Mutating a nanobody against a metal-sulfur cluster biosynthetic enzyme

The surface this nanobody covers is mostly β-strand, with adjoining loops, and mixes aromatic, aliphatic and acidic side chains. It belongs to the target, a metal-sulfur cluster biosynthetic enzyme from Prolixibacteraceae. All structures and changes in binding described here are computed, and none is measured.

Target sequence: MYNPEMSAMWAYNGTRRITKPEKDQIKMRDINKIKEQISKVMHPAIDCSLVDLGMVQDIELYTDEVLILTFVFPFPNIPIADKLISSVENVVKSQGLEMQYIVRVMKAEEKKNFLKMEKAAWKGGTASCSC

Starting nanobody: DVQLQESGGGSVQAGGSLTLSCTASGLVESIPLMGWYRQAPGKERELIATIAIDGSTYYKDSVQGRFIITRDNTGDNTKSTVTLQMNRLKPEDTAVYYCNTYDHSTRTHTWGQGTRVTVSS

Folding the sequences together gives this model.
Amino acid sequence: MYNPEMSAMWAYNGTRRITKPEKDQIKMRDINKIKEQISKVMHPAIDCSLVDLGMVQDIELYTDEVLILTFVFPFPNIPIADKLISSVENVVKSQGLEMQYIVRVMKAEEKKNFLKMEKAAWKGGTASCSC
Amino acid sequence: DVQLQESGGGSVQAGGSLTLSCTASGLVESIPLMGWYRQAPGKERELIATIAIDGSTYYKDSVQGRFIITRDNTGDNTKSTVTLQMNRLKPEDTAVYYCNTYDHSTRTHTWGQGTRVTVSS
């Protein structure tokens, strides 16, 4: 959701000083384009995107230069958390944004859906993320 | 039930330093974004710094290089302490500083009571 308090976030002055973007124009951020790029990030062991698995949610602009999102994991301290976070962060940074985030554990229904998709789409399994 | 305990603040001459501290407790379901906002008289409350669970930071340009935010979490992540070291303070830094937690999954802010910082020229 677009935050009205953030309507002036296009300005350089509200963020960290960095080198000028190589694109040579000031751009309004299109959150839908950024969401589309993040939706392509795949789980390393499951043939589904992190978004489709419910592991990345609530993708929004926090400021003109900061994207915020929620990582949602099936249990606390999953061994690959850093890898998953880095894979999404790489995409966010490729769009010229910094990433901030929170982490939570899946609710019961979310975990049920995740496990169903994991079983169906495990790499080497019988189905893809079109689960 | 997030509860915030703030400390620090006070008056200092321009060029001086102050440290603010904030402990969030009752962190149960999620690990929120933490940080500080400030509000000068007659102005809107503004975000000045945030820090994620892994120590990733954001600073508003006007404080970048002068303010340092750090975060220390208990091993079970039910408690977090953030510290804002404010250096080379200017009169324009005079404001009430509010510790904030932000649970983005519920879009819920928890605010501290506010800590007054006064910087004299």
């Amino acid at each position: 959701m677009y935050n009205p308090e953030m309507s002036a976030m296009w300005a350089y002055n509200g963020t960290r000083r960095i080198t000028k973007p190589e694109k040579d124009q000031i751009k309004m951020r299109d959150i839908n384009k950024i969401k589309e790029q993040i939706s392509k990030v795949m789980h390393p062991a499951i043939d589904c995107s992190l978004v489709d698995l419910g592991m990345v949610q609530d993708i929004e602009l926090y400021t003109d230069e900061v994207l915020i999102l929620t990582f949602v994991f099936p249990f606390p301290n999953i061994p690959i958390a850093d890898k998953l976070i880095s894979s999404v962060e790489n995409v966010v940074k490729s769009q010229g944004l910094e990433m901030q985030y929170i982490v939570r554990v899946m609710k019961a229904e979310e975990k049920k859906n995740f496990l169903k998709m994991e079983k169906a789409a495990w790499k080497g399994g019988t189905a893809s993320c079109s689960c | 039930d997030v509860q915030l305990q703030e400390s620090g603040g006070g008056s200092v001459q321009a060029g001086g330093s102050l440290t603010l501290s904030c402990t969030a407790s009752g962190l149960v379901e999620s690990i929120p974004l933490m940080g500080w906002y400030r509000q000068a008289p007659g102005k809107e409350r503004e975000l000045i710094a945030t820090i994620a669970i892994d120590g990733s930071t954001y600073y508003k340009d006007s404080v970048q290089g002068r303010f340092i935010i750090t975060r220390d979490n208990t091993g079970d992540n039910t408690k977090s302490t953030v510290t804002l070291q404010m250096n080379r303070l200017k009169p324009e830094d005079t404001a009430v500083y509010y510790c904030n937690t932000y649970d983005h999954s519920t879009r819920t802010h928890t605010w501290g009571q506010g800590t007054r910082v006064t910087v004299s020229s």

Residues are numbered sequentially along each chain, without an antibody numbering scheme. Every mutation is in the binder. Each candidate is made from and compared with the working design, the best so far, which is initially the starting nanobody.

1. Q: Binder Leu33, in CDR1, rests against target Tyr62 and Gln100. Would p.Leu33Phe tighten or loosen the grip on the target? A: Loosen it, the prediction says. The candidate has no dependable bound structure. Phenylalanine is also hydrophobic, but its rigid ring may not fit the space that leucine fills.

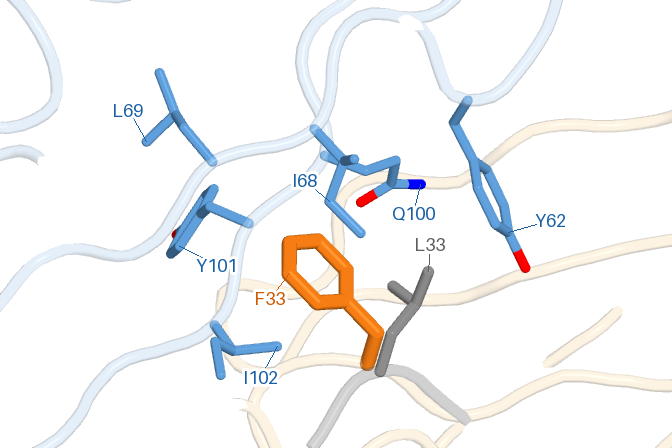
The p.Leu33Phe mutation, overlaid on the earlier pose near target Tyr62 and Gln100, with the old side chain gray, the new one orange and target residues blue. Throughout, dashed lines are the polar contacts of just the one model drawn; a bond that most other predictions lack is treated as absent in the text.

2. Q: After p.Leu33Ile, at the same contact with target Tyr62 and Gln100, how well does this binder bind? A: Less well than before, by prediction, and again its placement is uncertain. Isoleucine matches leucine in size but branches closer to the backbone. Together with the phenylalanine result, this suggests that shape matters here as well as hydrophobicity.

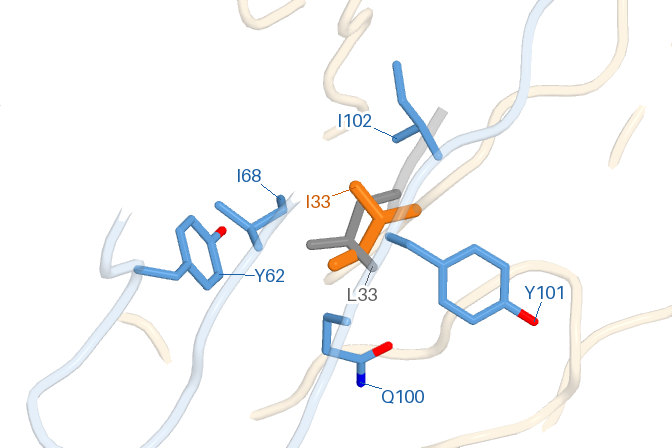
The p.Leu33Ile mutation, overlaid on the earlier pose near target Tyr62, Ile68 and Gln100.

3. Q: Binder His104, in CDR3, hydrogen-bonds to the backbone of target Asp58 and lies against Asp58, Glu60, Ile68 and Leu69. Would p.His104Arg be considered an affinity-maturing change? A: No, it sharply erodes predicted affinity. No reliable complex emerges. A positive charge might seem suited to the two acidic neighbours, but arginine is probably too long for this spot.

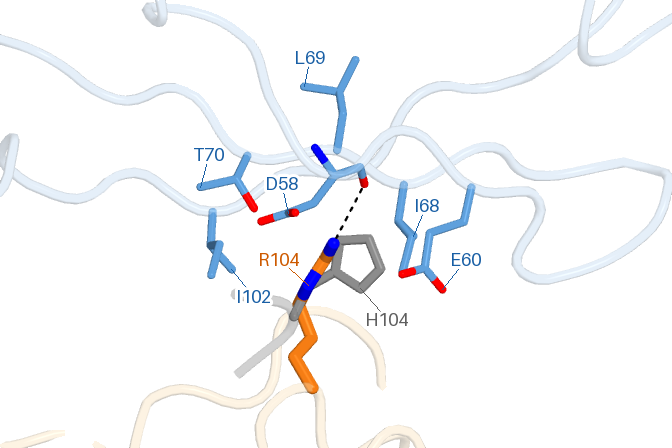
The p.His104Arg mutation beside target Asp58, Glu60, Ile68 and Leu69.

4. Q: Does p.His104Tyr, which replaces that same histidine bonded to the target's Asp58 backbone, hurt binding? A: Yes, it is predicted to hurt badly, and the binding mode is left unresolved. Tyrosine keeps a ring but is larger, so it may crowd the site and fail to reproduce the backbone bond.

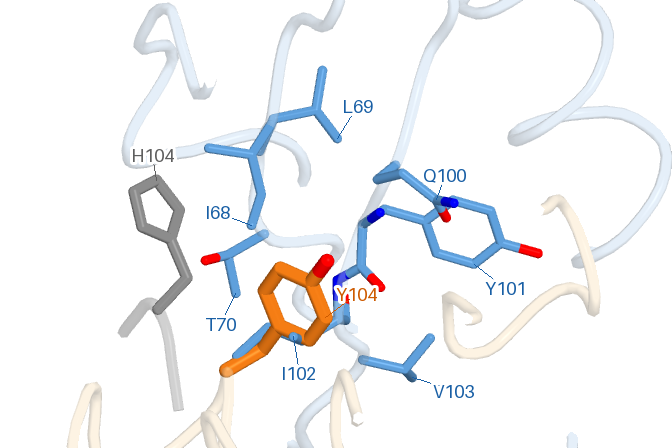
The p.His104Tyr mutation, overlaid on the earlier pose near target Ile68, Leu69 and Thr70.

5. Q: Binder Ser30, in CDR1, only grazes target Ile102. Would p.Ser30Met tighten or loosen the grip? A: Loosen it greatly, in the model, which finds no convincing way to seat the binder. So faint an original contact does not explain so large a loss.

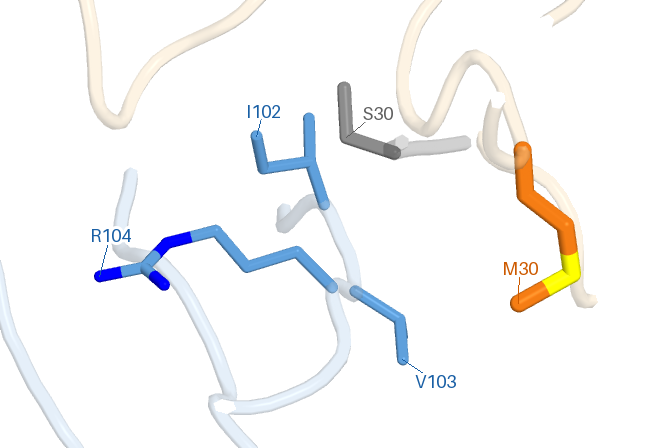
The p.Ser30Met mutation, overlaid on the earlier pose near target Ile102, Val103 and Arg104.

6. Q: Binder Asp103, in CDR3, makes no lasting contact with the target. After p.Asp103Tyr, how well does this binder bind? A: Much less well than before, as computed, with no trustworthy pose. The contacts offer no explanation, though the aspartate may help shape the loop for the neighbours that do touch the target.

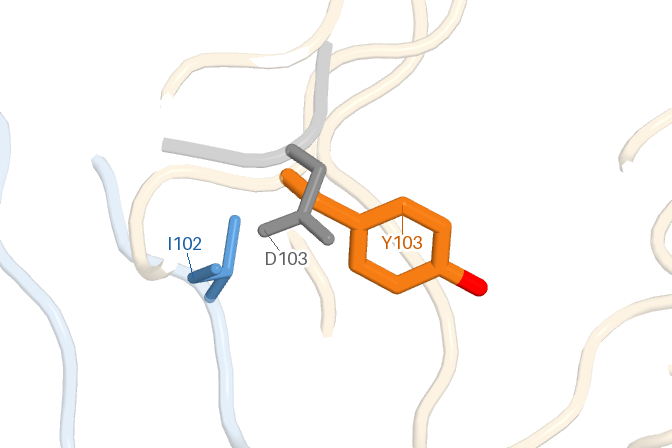
The p.Asp103Tyr mutation, overlaid on the earlier pose near target Ile102.

7. Q: Would p.His104Asn, at the binder histidine that meets target Asp58, Glu60, Ile68 and Leu69, count as affinity-maturing? A: Yes, it matures predicted affinity, and this candidate becomes the working design. Asn104 keeps the bond to the Asp58 backbone, adds a hydrogen bond to target Thr70, and sits against Ile68, Leu69 and Ile102. Binder Tyr102 gains packing with target Glu60, while binder Arg107 loses its salt bridge to Asp58. A compact amide seems to reach both polar partners where arginine and tyrosine are too bulky.

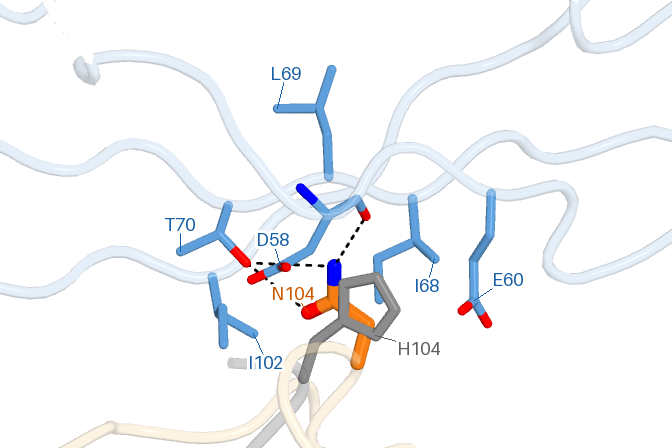
The p.His104Asn mutation among target Asp58, Ile68, Leu69, Thr70 and Ile102.

8. Q: Binder Ile31, in CDR1, just brushes target Ile102 and Val103. Does p.Ile31Leu hurt binding? A: Yes, the model expects it to, and cannot place the candidate with confidence. Such marginal contacts do not account for the loss; the changed branching might unsettle CDR1 itself.

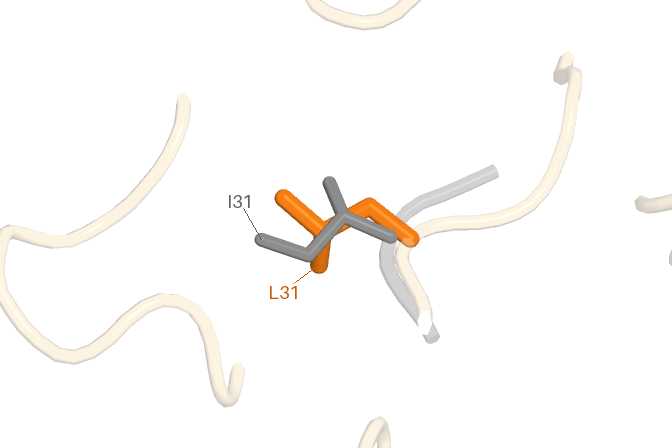
The p.Ile31Leu mutation, with no target residue close enough to be drawn.

9. Q: Binder Ser105, in CDR3, has only a glancing contact with target Asp58. Would p.Ser105Phe tighten or loosen the grip? A: Loosen it a great deal, by prediction. The bound arrangement becomes uncertain. A large hydrophobic ring is plausibly a poor neighbour for an aspartate, and it could displace the adjacent binder Asn104.

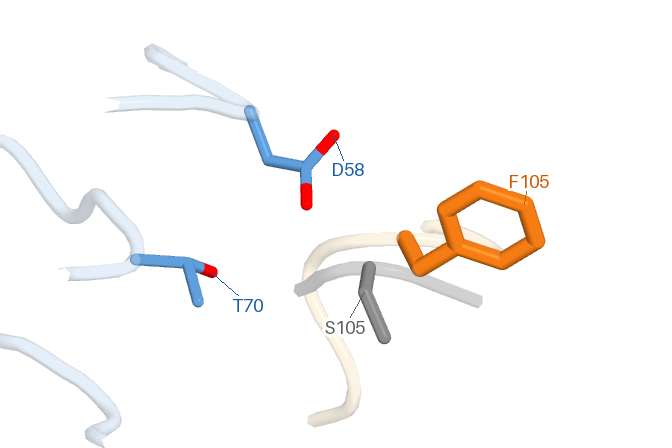
The p.Ser105Phe mutation near target Asp58 and Thr70.

10. Q: Binder Tyr102, in CDR3, hydrogen-bonds to target Glu60 and presses against Glu60, Tyr62 and Ile68. After p.Tyr102Glu, how well does this binder bind? A: Far less well than before, the model predicts, and no credible complex forms. The mutation removes the ring and brings a negative charge toward Glu60, so lost packing and repulsion are both likely causes.

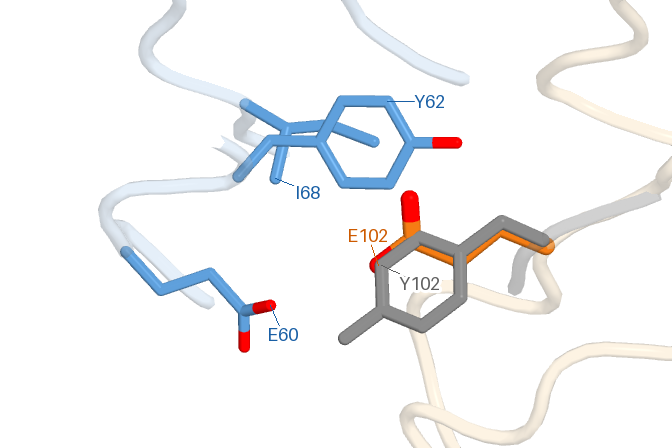
The p.Tyr102Glu mutation, overlaid on the earlier pose near target Glu60, Tyr62 and Ile68.

11. Q: Binder Ser56, in CDR2, hydrogen-bonds to target Gln100, including through its own backbone, and touches Tyr101. Would p.Ser56Arg be considered an affinity-maturing change? A: Yes, predicted affinity rises greatly, and the mutation joins p.His104Asn in the working design. Arg56 keeps the backbone bond, lies along Gln100 and Tyr101, and hydrogen-bonds to Tyr101. The binder shifts: its Pro32 now meets target Ile102, and its Tyr37 and Thr50 pack against target Tyr62. Binder Asp54 loses its bond and packing with Tyr101, and binder Tyr58 leaves Gln100. Arginine's long stem and polar tip probably suit this strand, though the repositioning may contribute too.

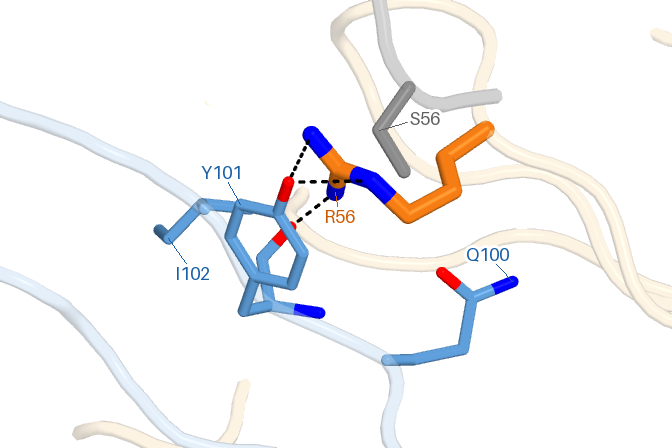
The p.Ser56Arg mutation beside target Gln100, Tyr101 and Ile102.

12. Q: Binder Asp54, in CDR2, now scarcely reaches target Tyr101. Does p.Asp54Asn hurt binding? A: No, it is predicted to help, and it is carried into the working design. The pose moves again, and Asn54 hydrogen-bonds to the backbone of Tyr101. The likely reason is that an amide can donate a hydrogen bond, which a charged aspartate of nearly the same shape cannot.

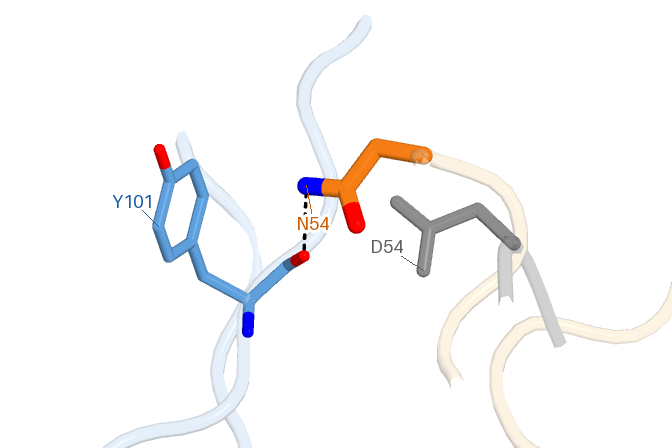
The p.Asp54Asn mutation beside target Tyr101.

13. Q: In the current pose, binder Arg56 forms a salt bridge with target Glu89, bonds to the Met99 backbone and to Gln100, and lies along Gln100 and Tyr101. Would p.Arg56Trp tighten or loosen the grip? A: Loosen it severely, as modelled, leaving no well-defined pose. Tryptophan is large but neutral and rigid, so it cannot make the salt bridge and probably cannot follow arginine's path along the strand.

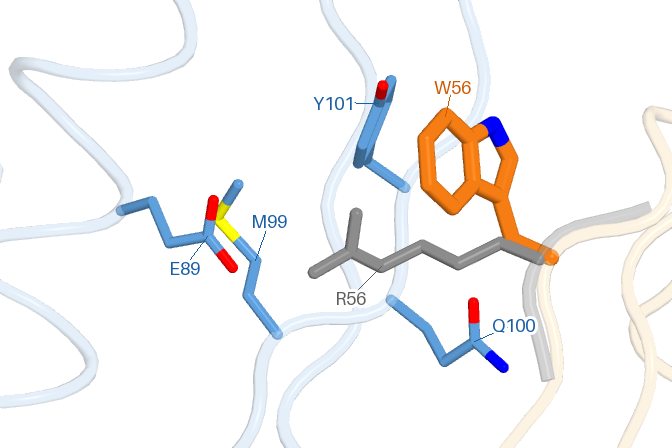
The p.Arg56Trp mutation, overlaid on the earlier pose near target Glu89, Met99, Gln100 and Tyr101.

14. Q: Binder Pro32, in CDR1, sits against target Ile102. After p.Pro32Lys, how well does this binder bind? A: Less well than before, by prediction. Lys32 still touches Ile102, but the binder moves and its Ile53 loses that same partner. Binder Arg107 also leaves the like charge of target Lys35, evidently without compensating. Proline's rigid ring may hold the loop in a better position.

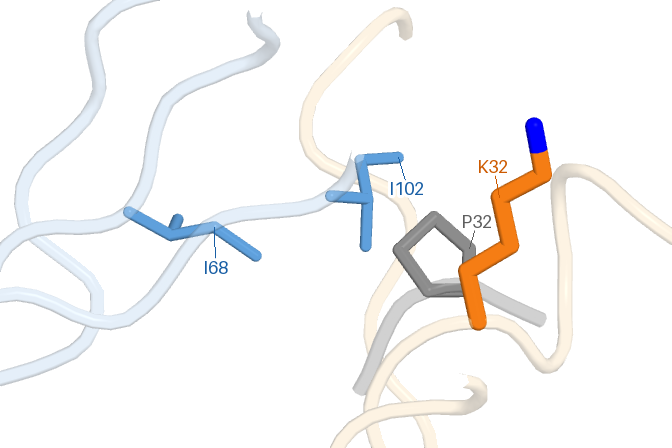
The p.Pro32Lys mutation near target Ile68 and Ile102.

15. Q: Would p.Pro32Gly, at that same contact with target Ile102, count as affinity-maturing? A: No, it erodes computed affinity. The pose shifts, and Gly32 only skims target Ile68 and Ile102. Glycine has no side chain to pack, and, like lysine, it gives up the backbone restraint that proline probably supplies.

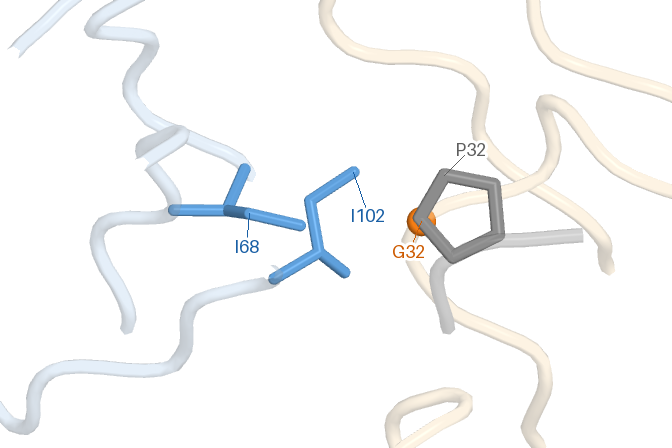
The p.Pro32Gly mutation near target Ile68 and Ile102.

16. Q: Binder Asn54 hydrogen-bonds to the backbone of target Tyr101. Does p.Asn54Leu hurt binding? A: Yes, the predicted damage is large. Leu54 rests against Tyr101 without the bond, and the binder shifts, again separating its Arg107 from target Lys35. Since asparagine outperforms both aspartate and leucine, the amide's hydrogen bond probably matters more than size or neutrality alone.

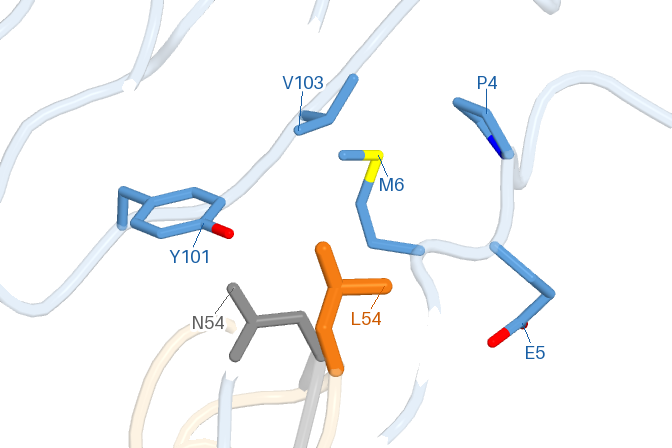
The p.Asn54Leu mutation near target Met6, Tyr101 and Val103, with the old binder overlaid on the new pose.

The best design overall is p.Asp54Asn/p.Ser56Arg/p.His104Asn. It is predicted to bind far better than the starting nanobody, with a confidently modelled interface.

Final sequence: DVQLQESGGGSVQAGGSLTLSCTASGLVESIPLMGWYRQAPGKERELIATIAINGRTYYKDSVQGRFIITRDNTGDNTKSTVTLQMNRLKPEDTAVYYCNTYDNSTRTHTWGQGTRVTVSS

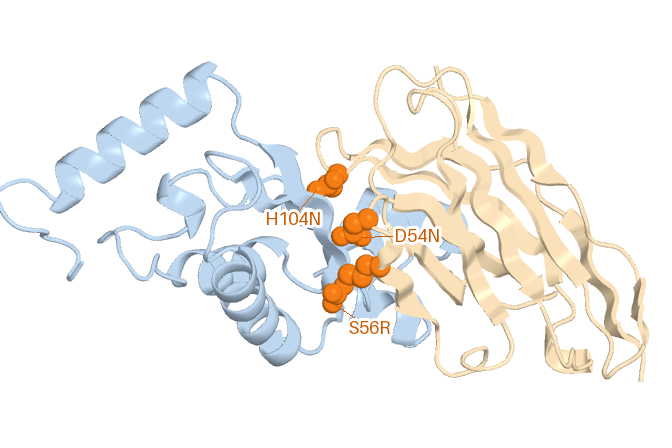
The whole final complex, with the target pale blue, the binder pale orange and the side chains that differ from the start as orange spheres.

What the predictions favor against this target is close packing on its strands, flanked by polar groups that reach its backbone. Binder Leu33 and Tyr102 cover target Tyr62 and Ile68, where leucine's shape and tyrosine's ring both seem to be needed. Framework Tyr37 and Leu47 of the binder add packing on target Tyr62 and Thr63, though neither is varied here. Binder Pro32 gives a rigid contact with target Ile102.

The favored polar residues on the binder are a long, positive arginine at 56, reaching target Glu89 and the Met99 backbone, and compact asparagines at 54 and 104. The first asparagine bonds to the target's Tyr101 backbone, and the second to Thr70 and the Asp58 backbone.

The predictions argue against bulk at binder positions 104 and 105, an acid at 102 facing target Glu60, hydrophobic replacements at 54 and 56, and flexible residues at 32. They also call for caution at binder positions 30, 31 and 103, where the substitutions tried cost predicted affinity despite little or no contact with the target.